# Fitting an antibody to a molybdate metabolism regulator

The starting design is an antibody Fv that sits across a helix and neighbouring strands of its target, a molybdate metabolism regulator from Planococcus (possibly just one domain of it). All structures and binding changes here are a model's predictions, not laboratory observations.

Target: MEKSLVCITAYSNKFWKIKAQGNVFIVLYGKIGSGGSVNTKEFPSEELCLKEAYKLIDSKLKKGYRESDQEEEWSSRFSQKLDNLK

Starting design: VH: QVQLVQSGGEVKKPGASVKVSCKASGYTFTYADISWVRQAPGQGLEWMGWIDANDGLINYEQKFQGRVTMTTDTSTGTAYMELRSLTSDDTAVYYCARELDLQFYEDYVDGFDVWGQGTTVTVSS VL: DIQLTQSPDSLAVSLGERATINCKSSQSLLYSGSGLNYLAWYQQKPGQPPKLLIYWASTRASGVPDRFSGSGSGTDFTLTISSLQAEDVAVYYCQQLYRAPWTFGGGTKVDIK

Predicted complex (target, then binder):
């Protein structure tokens, strides 16, 4: 499961991306154009991991983030971060 | 302990401005939003807006758009709310409250879990 | 904007009896992905700030007594005090946290009969 979100306003120019795989999810976030920061969480099960991932997605959507398919740059860094965890 | 401590009460004349401070302690200031909520005498709660302490993302309730400014000073862990062009209808207790960012907290709570003590603003001629 | 209507406006309940407060939302507060309803309940005593009781419709905040419970989904929500105590005399507010602007219900005053 993967979602890419952005928040672009007069006061904000941010991205937020999550990928859940197995019982782990990874969040990459920051200012658009920066290297960003990583947050990683592990759970007892895949079911719990997805449930917690959707809570995070809710928390961003309700605060003005919206879906974006345009950030391939983030996908490359995101994949590298996932590989480093294994 | 987690605390939000607000500046003291103020008496203002119509047309003036007021700036209320809200000093946070006991948690990482940039890991939460600060909302401002007011309550007129004998009335319910009215949400005014929030500011994200991490990035300055703001959302003002439409009623206050153009009259309110919300800011933070991350070096002191302090949020500010300024309300301009005051009328007697702005007489209220003004609260700050935090809403945690789920991404940064292990003991997550959704909602306004910590409130300031309130700041009474009286607008009279 | 999401409107919240609380009922009743006030109620009086005998000590040790059940108090029931309703909150109705003008639209659903459910996110289908998470399965969560973004409704909170607050208690406010005179001269004090509100205190968070319940979030996600039914999850008690830390330190809140077991006699407080929340229920409901979608548009219809309930706060129940199973055995009213003297310290529960207060005004109770629901709040939606589904989408900004965050809105509150009009409040329900609870007194001892």
């Amino acid at each position: 499961m993967e979602k890419s979100l952005v928040c672009i306003t007069a006061y904000s120019n941010k991205f937020w991306k999550i990928k859940a795989q197995g019982n782990v999810f990874i969040v990459l976030y920051g200012k658009i154009g920066s290297g960003g920061s990583v947050n990683t969480k592990e759970f007892p099960s895949e079911e719990l991991c997805l449930k917690e991932a959707y809570k995070l997605i809710d928390s961003k959507l309700k605060k003005g983030y919206r879906e974006s398919d345009q950030e391939e740059e983030w996908s490359s860094r995101f994949s590298q971060k996932l590989d480093n965890l294994k | 302990q987690v605390q939000l401590v607000q500046s003291g009460g103020e008496v203002k004349k119509p047309g003036a401005s007021v700036k209320v401070s809200c000093k946070a302690s006991g948690y990482t200031f940039t890991y939460a939003d600060i909302s401002w909520v007011r309550q007129a005498p004998g009335q319910g709660l009215e949400w005014m807006g929030w500011i994200d302490a991490n990035d300055g993302l703001i959302n003002y309730e439409q009623k206050f758009q153009g009259r309110v400014t919300m800011t933070t000073d991350t070096s002191t862990g302090t949020a500010y709310m300024e309300l301009r062009s005051l009328t007697s209808d702005d007489t209220a207790v003004y609260y700050c409250a935090r809403e945690l960012d789920l991404q940064f907290y292990e003991d997550y709570v959704d909602g306004f879990d910590v409130w300031g003590q309130g700041t009474t603003v009286t607008v009279s001629s | 904007d999401i409107q919240l209507t609380q009922s009743p406006d006030s109620l009086a309940v005998s000590l040790g009896e059940r108090a029931t407060i309703n909150c109705k939302s003008s639209q659903s507060l459910l996110y289908s992905g998470s399965g969560l309803n973004y409704l909170a309940w607050y208690q406010q005593k005179p001269g004090q700030p509100p205190k968070l009781l319940i979030y996600w419709a039914s999850t008690r905040a830390s330190g809140v007594p077991d006699r407080f419970s929340g229920s409901g989904s979608g548009t219809d929500f309930t706060l129940t005090i199973s055995s009213l105590q003297a310290e529960d005399v207060a005004v109770y507010y629901c709040q939606q946290l589904y989408r900004a602007p965050w809105t509150f219900g009009g409040g329900t005053k609870v007194d001892i009969k």

H: and L: mark the antibody's heavy and light chains, each numbered sequentially, and residues without a prefix belong to the target. The light chain meets the helix at Lys55, Asp58 and Lys62. CDR-H3 spans the helix and the strands, while CDR-H2 reaches Tyr11 and Lys14.

## Around the target's lysines

Problem: Is it correct to say that H:D55Y with H:L102T is predicted to outperform the starting design?

Solution: Incorrect; the pair is predicted to underperform by a wide margin. H:Asp55 in CDR-H2 forms a salt bridge with Lys14, and H:Leu102 in CDR-H3 rests against Lys55 and Leu56. Tyrosine removes the charge and threonine shortens the hydrophobic reach. The variant has no reliable pose, and either swap could be responsible.

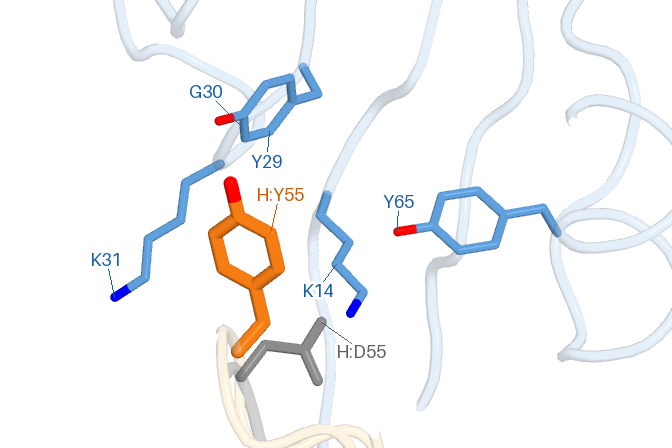
H:D55Y is shown with Lys14, Tyr29 and Tyr65, the old side chain in gray, the new in orange and target residues in blue. In every panel, a dashed line is a polar contact in that particular model; the discussion ignores those that don't recur across predictions.

Problem: True or false: L:L97D weakens predicted binding.

Solution: False; predicted binding strengthens. In CDR-L3, L:Leu97 offers Lys62 only a backbone hydrogen bond, whereas aspartate forms a salt bridge. That charge pairing probably explains the gain, even though H:Asp101 loses its bridge to Lys60. This variant becomes the working design.

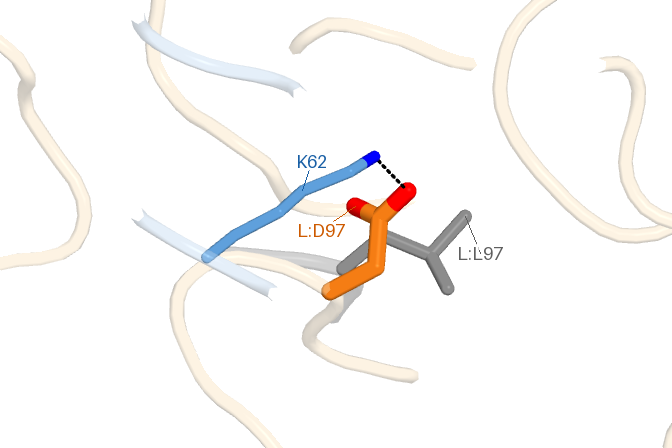
L:L97D is shown with Lys62.

Problem: With H:D33Q and H:L102E, is the modelled binder stronger or weaker than the working design?

Solution: Weaker in the model. In CDR-H1, glutamine reduces the salt bridge between H:Asp33 and Lys63 to a hydrogen bond. H:Glu102 keeps contact with Leu56 and trades Lys55 for Ser59, placing a charge against a hydrophobic side chain without gaining a bridge. Both changes plausibly cost something, and neither is kept.

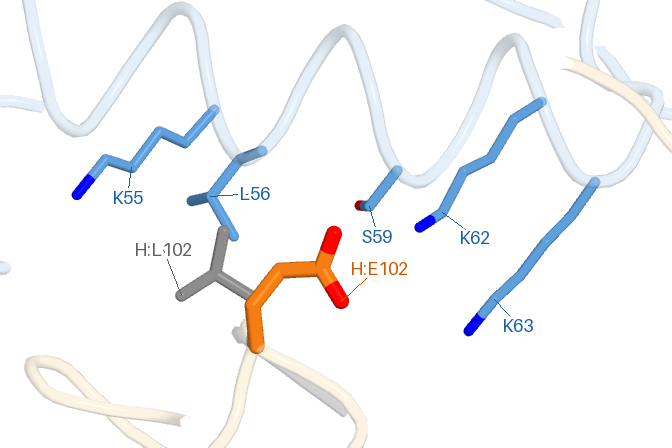
H:L102E is shown with Lys55, Leu56 and Ser59.

## The helix face and the CDR-H2 edge

Problem: Is it correct that L:Y31W with L:R99L should outperform the working design?

Solution: No; it is predicted to bind far more weakly. L:Tyr31 in CDR-L1 lies against Asp58 and Leu61 and hydrogen-bonds to the Lys62 backbone, while L:Arg99 in CDR-L3 only grazes Lys62. Tryptophan may be too bulky, but with two swaps and no trustworthy pose, the cause stays open.

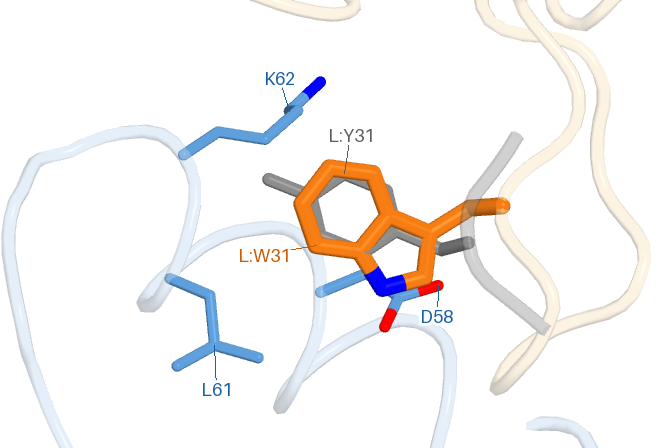
L:Y31W is shown with Asp58, Leu61 and Lys62.

Problem: True or false: L:Y31R makes the antibody a weaker binder in the model.

Solution: False; modelled binding barely shifts. Arginine gives up the backbone hydrogen bond but lies along Asp58, Leu61 and Lys62, so a long side chain can apparently stand in for the ring. L:Tyr38 loses hold of Asp58, while H:Asp101 regains Lys60. The working design keeps tyrosine.

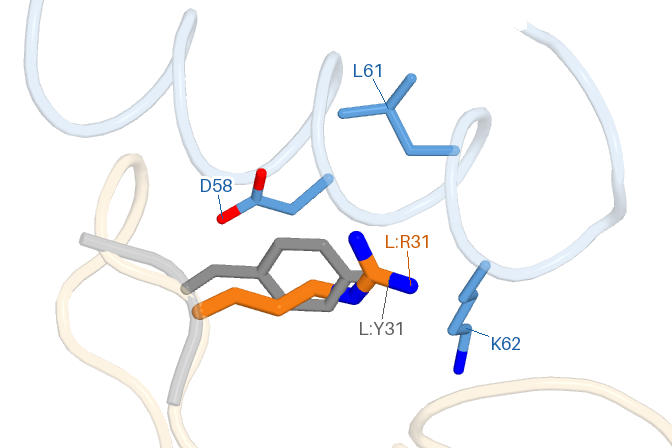
L:Y31R is shown with Asp58, Leu61 and Lys62.

Problem: Does H:I58L give a stronger or weaker predicted binder?

Solution: Neither; the prediction is about on par. H:Ile58 in CDR-H2 touches Tyr11 in a target loop, and the differently branched leucine makes no lasting contact. This edge contact seems to contribute little. Isoleucine stays.

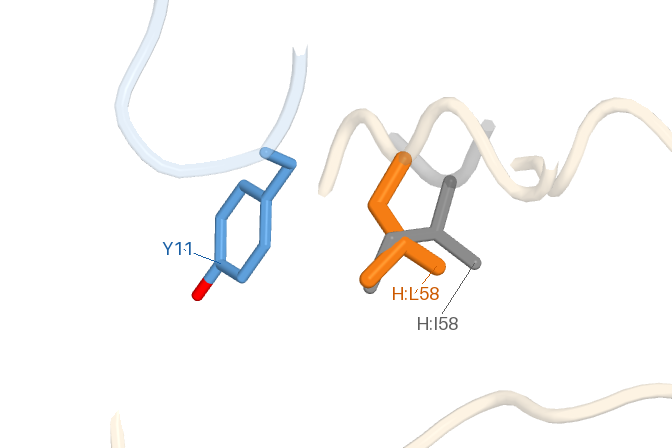
H:I58L is shown with Tyr11.

Problem: Is it correct to expect H:D55Q with L:W56D to outperform the working design?

Solution: Incorrect; expected binding is much weaker. H:Gln55 still touches Lys14 but cannot form the salt bridge. In CDR-L2, aspartate replaces tryptophan's broad contact with Lys55 by a new bridge, and elsewhere H:Glu99 shifts from Lys62 to Lys63. The blame cannot be divided, but adding a charge pair clearly does not guarantee a gain.

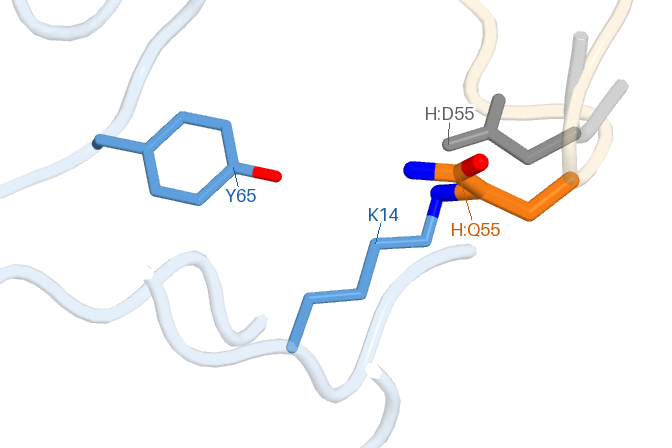
H:D55Q is shown with Lys14 and Tyr65.

## The strands and their border with the helix

Problem: True or false: H:Y105V with L:Y38F weakens computed binding.

Solution: False; computed binding is stronger. H:Tyr105 in CDR-H3 has no stable target contact, whereas the valine's backbone hydrogen-bonds to Lys41. In CDR-L1, phenylalanine loses the hydroxyl's bond to Asp58 but still covers Asp58 and Lys62.

H:Phe104 now meets Tyr29 and H:Gln103 meets Leu56, while H:Leu102 leaves Lys55 and Leu56, suggesting that CDR-H3 settles differently. Neither swap can be credited alone, and both enter the working design.

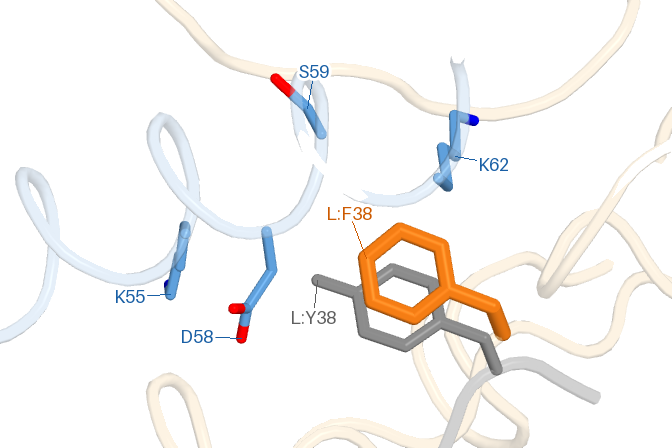
L:Y38F is shown with Lys55, Asp58, Ser59 and Lys62.

Problem: Is the H:L57A variant predicted to be stronger or weaker than the working design?

Solution: Stronger, by prediction. H:Leu57 in CDR-H2 presses against Tyr11, Ser12 and Lys14, which alanine hardly reaches. However, the framework residue H:Tyr60 now lies against Tyr11. Removing bulk may let this edge sit more comfortably. The swap is carried forward.

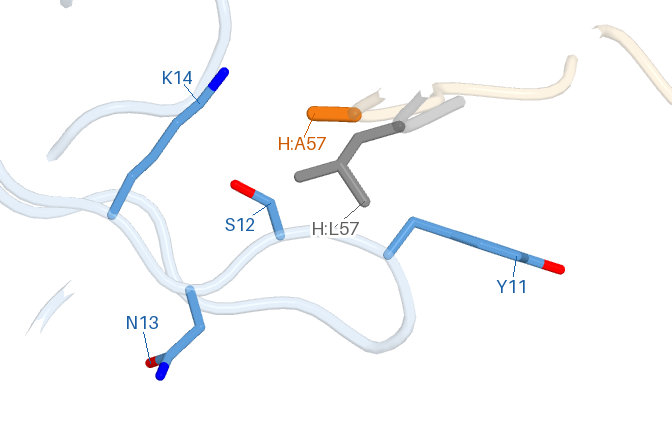
H:L57A is shown with Tyr11, Ser12, Asn13 and Lys14.

Problem: Is it correct that H:Q103W with L:S34R outperforms the working design in the model?

Solution: Incorrect; modelled binding falls sharply. H:Gln103 hydrogen-bonds to Trp16, fits against Tyr29 and Leu56, and bonds through its backbone to Asn39. L:Ser34 in CDR-L1 grips Asp58 with both backbone and side chain. Larger residues could crowd either site, but no dependable pose emerges to show which.

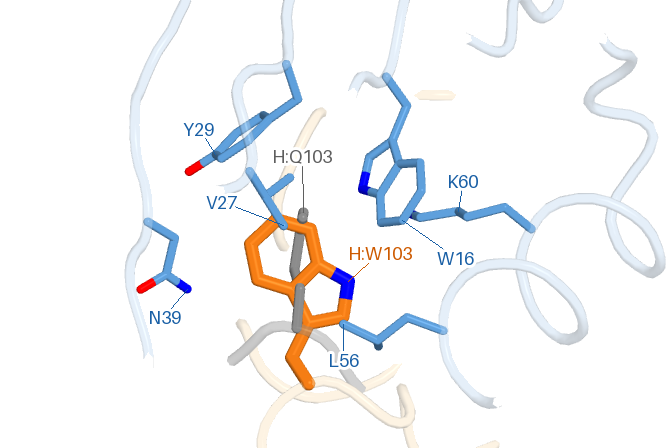
H:Q103W is shown with Trp16, Tyr29, Asn39 and Leu56.

Problem: True or false: H:Y108P is expected to weaken binding.

Solution: False; expected binding hardly moves. H:Tyr108 in CDR-H3 hydrogen-bonds to the Glu52 backbone and leans on Glu52 and Lys55. Proline merely brushes Glu52, but H:Leu102 regains Lys55 and Leu56, which may compensate. Tyrosine is retained.

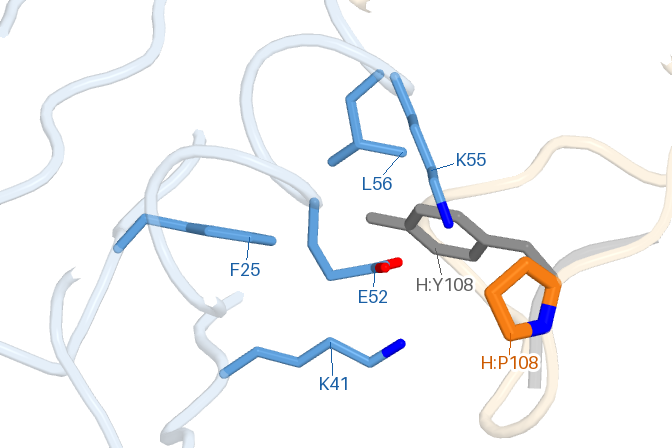
H:Y108P is shown with Glu52, Lys55 and Leu56.

## Along the helix

Problem: Does L:Y31N make the predicted binder stronger or weaker?

Solution: Weaker, the model predicts. L:Tyr31 spans Asp58, Leu61 and Lys62, but the shorter asparagine reaches only Asp58. Since arginine covers all three and holds level, reach appears to matter more here than an aromatic ring. The swap is dropped.

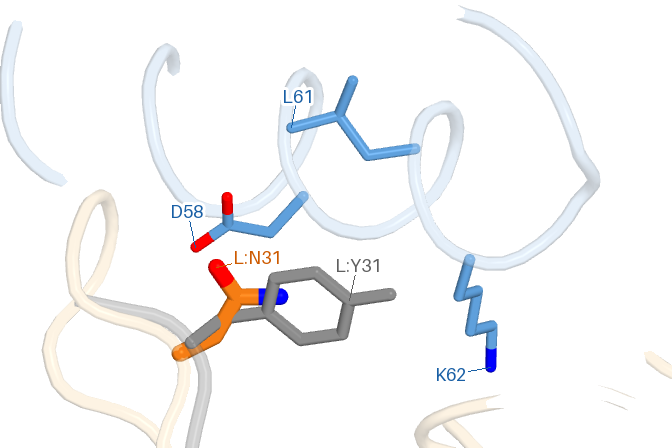
L:Y31N is shown with Asp58, Leu61 and Lys62.

Problem: Is it correct to say that L:L36V is predicted to outperform the working design?

Solution: Incorrect; predicted performance is on par. At this CDR-L1 position, leucine and valine both touch Lys55, whose hydrocarbon stem seems content with either hydrophobic partner. Leucine stays.

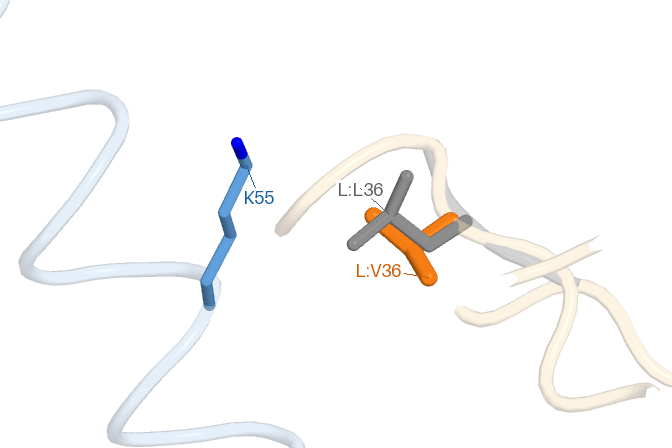
L:L36V is shown with Lys55.

Problem: True or false: L:S34G with L:F38W weakens modelled binding.

Solution: False; modelled binding is about unchanged. Glycine keeps the backbone bond to Asp58 but loses serine's side-chain bond and packing. Tryptophan adds Ser59 to phenylalanine's contacts with Asp58 and Lys62, while L:Trp56 loses Lys55. Gains and losses may cancel, and neither swap is adopted.

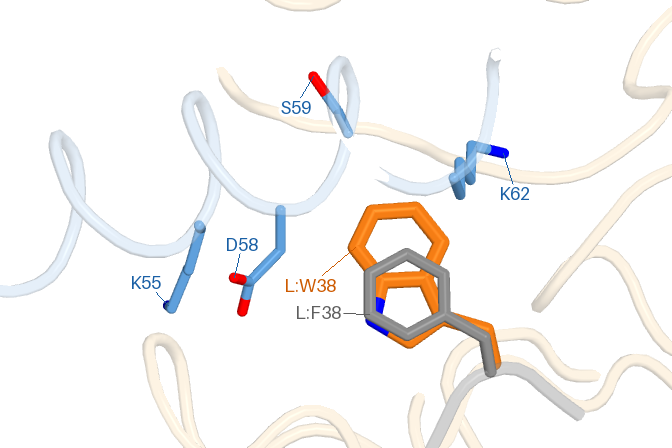
L:F38W is shown with Asp58, Ser59 and Lys62.

Problem: Is L:Y98H computed to bind more strongly or more weakly?

Solution: Neither; computed binding is about level. Tyrosine and histidine at this CDR-L3 position both only skim Lys62, so the choice of ring probably matters little. The working design is unchanged.

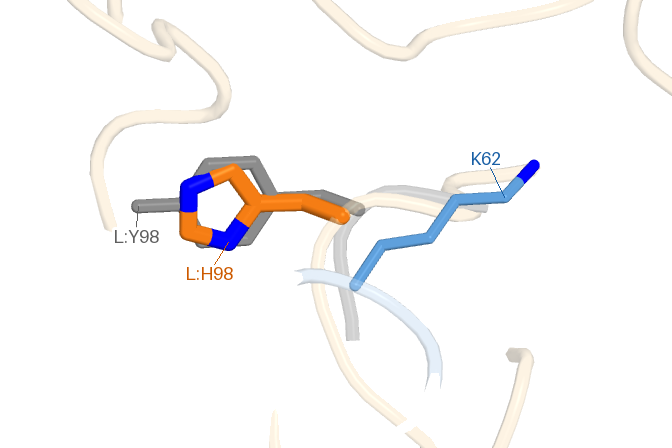
L:Y98H is shown with Lys62.

Problem: Is it correct that H:Y108K should outperform the working design?

Solution: No; it is predicted to perform about equally. Lysine replaces tyrosine's hydrogen bond and packing with a salt bridge to Glu52, but also brings positive charge near Lys41. Repulsion may offset attraction, although proline's similar result suggests a generally tolerant position. The swap is not kept.

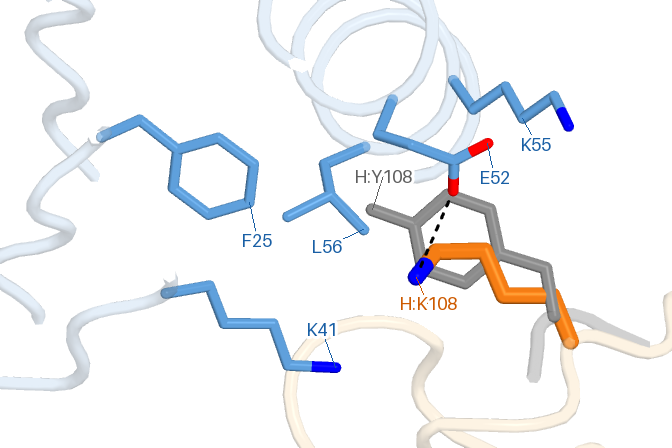
H:Y108K is shown with Lys41, Glu52 and Lys55.

## The assembled interface

The best design overall carries L:L97D, H:Y105V, L:Y38F and H:L57A. It has a confidently modelled interface and is predicted to bind far better than the start.

Final design: VH: QVQLVQSGGEVKKPGASVKVSCKASGYTFTYADISWVRQAPGQGLEWMGWIDANDGAINYEQKFQGRVTMTTDTSTGTAYMELRSLTSDDTAVYYCARELDLQFVEDYVDGFDVWGQGTTVTVSS VL: DIQLTQSPDSLAVSLGERATINCKSSQSLLYSGSGLNFLAWYQQKPGQPPKLLIYWASTRASGVPDRFSGSGSGTDFTLTISSLQAEDVAVYYCQQDYRAPWTFGGGTKVDIK

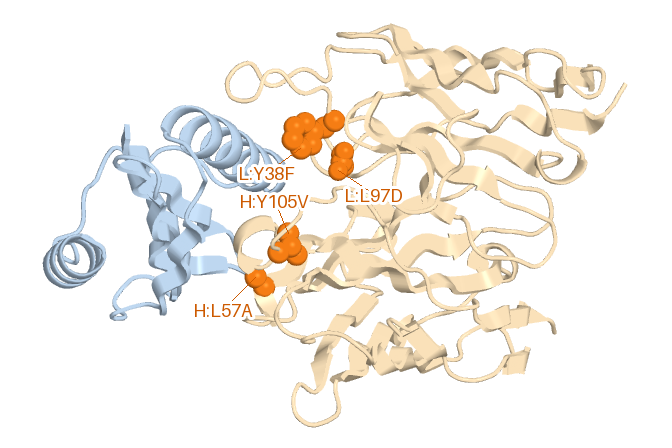
The whole final complex is shown with the target in pale blue, the binder in pale orange and side chains that differ from the start as orange spheres.

## What this target wants

The predictions favor acidic side chains facing the target's lysines. L:Asp97, H:Glu99 and H:Asp110 surround Lys62, H:Asp33 and H:Glu99 meet Lys63, H:Asp101 meets Lys60, and H:Asp52 and H:Asp55 pair with Lys14. Of these, only L:Asp97 is supported by a single swap.

Along the helix, they favor a long side chain at position 31 of the light chain and aromatic cover from L:Phe38 and L:Trp56, with the small L:Ser34 bonding to Asp58. On the strands, the favored design uses H:Gln103 against Trp16, H:Phe104 against Tyr29 and the CDR-H3 backbone against Lys41, and keeps heavy-chain position 57 small. Light-chain positions 36 and 98 and heavy-chain positions 58 and 108 tolerate the swaps tried.

The predictions argue against shortening L:Tyr31 to asparagine. More tentatively, because the evidence comes from paired swaps, they discourage neutralizing H:Asp33 or H:Asp55, making H:Leu102 or L:Trp56 polar, and adding bulk at H:Gln103, L:Tyr31 or L:Ser34.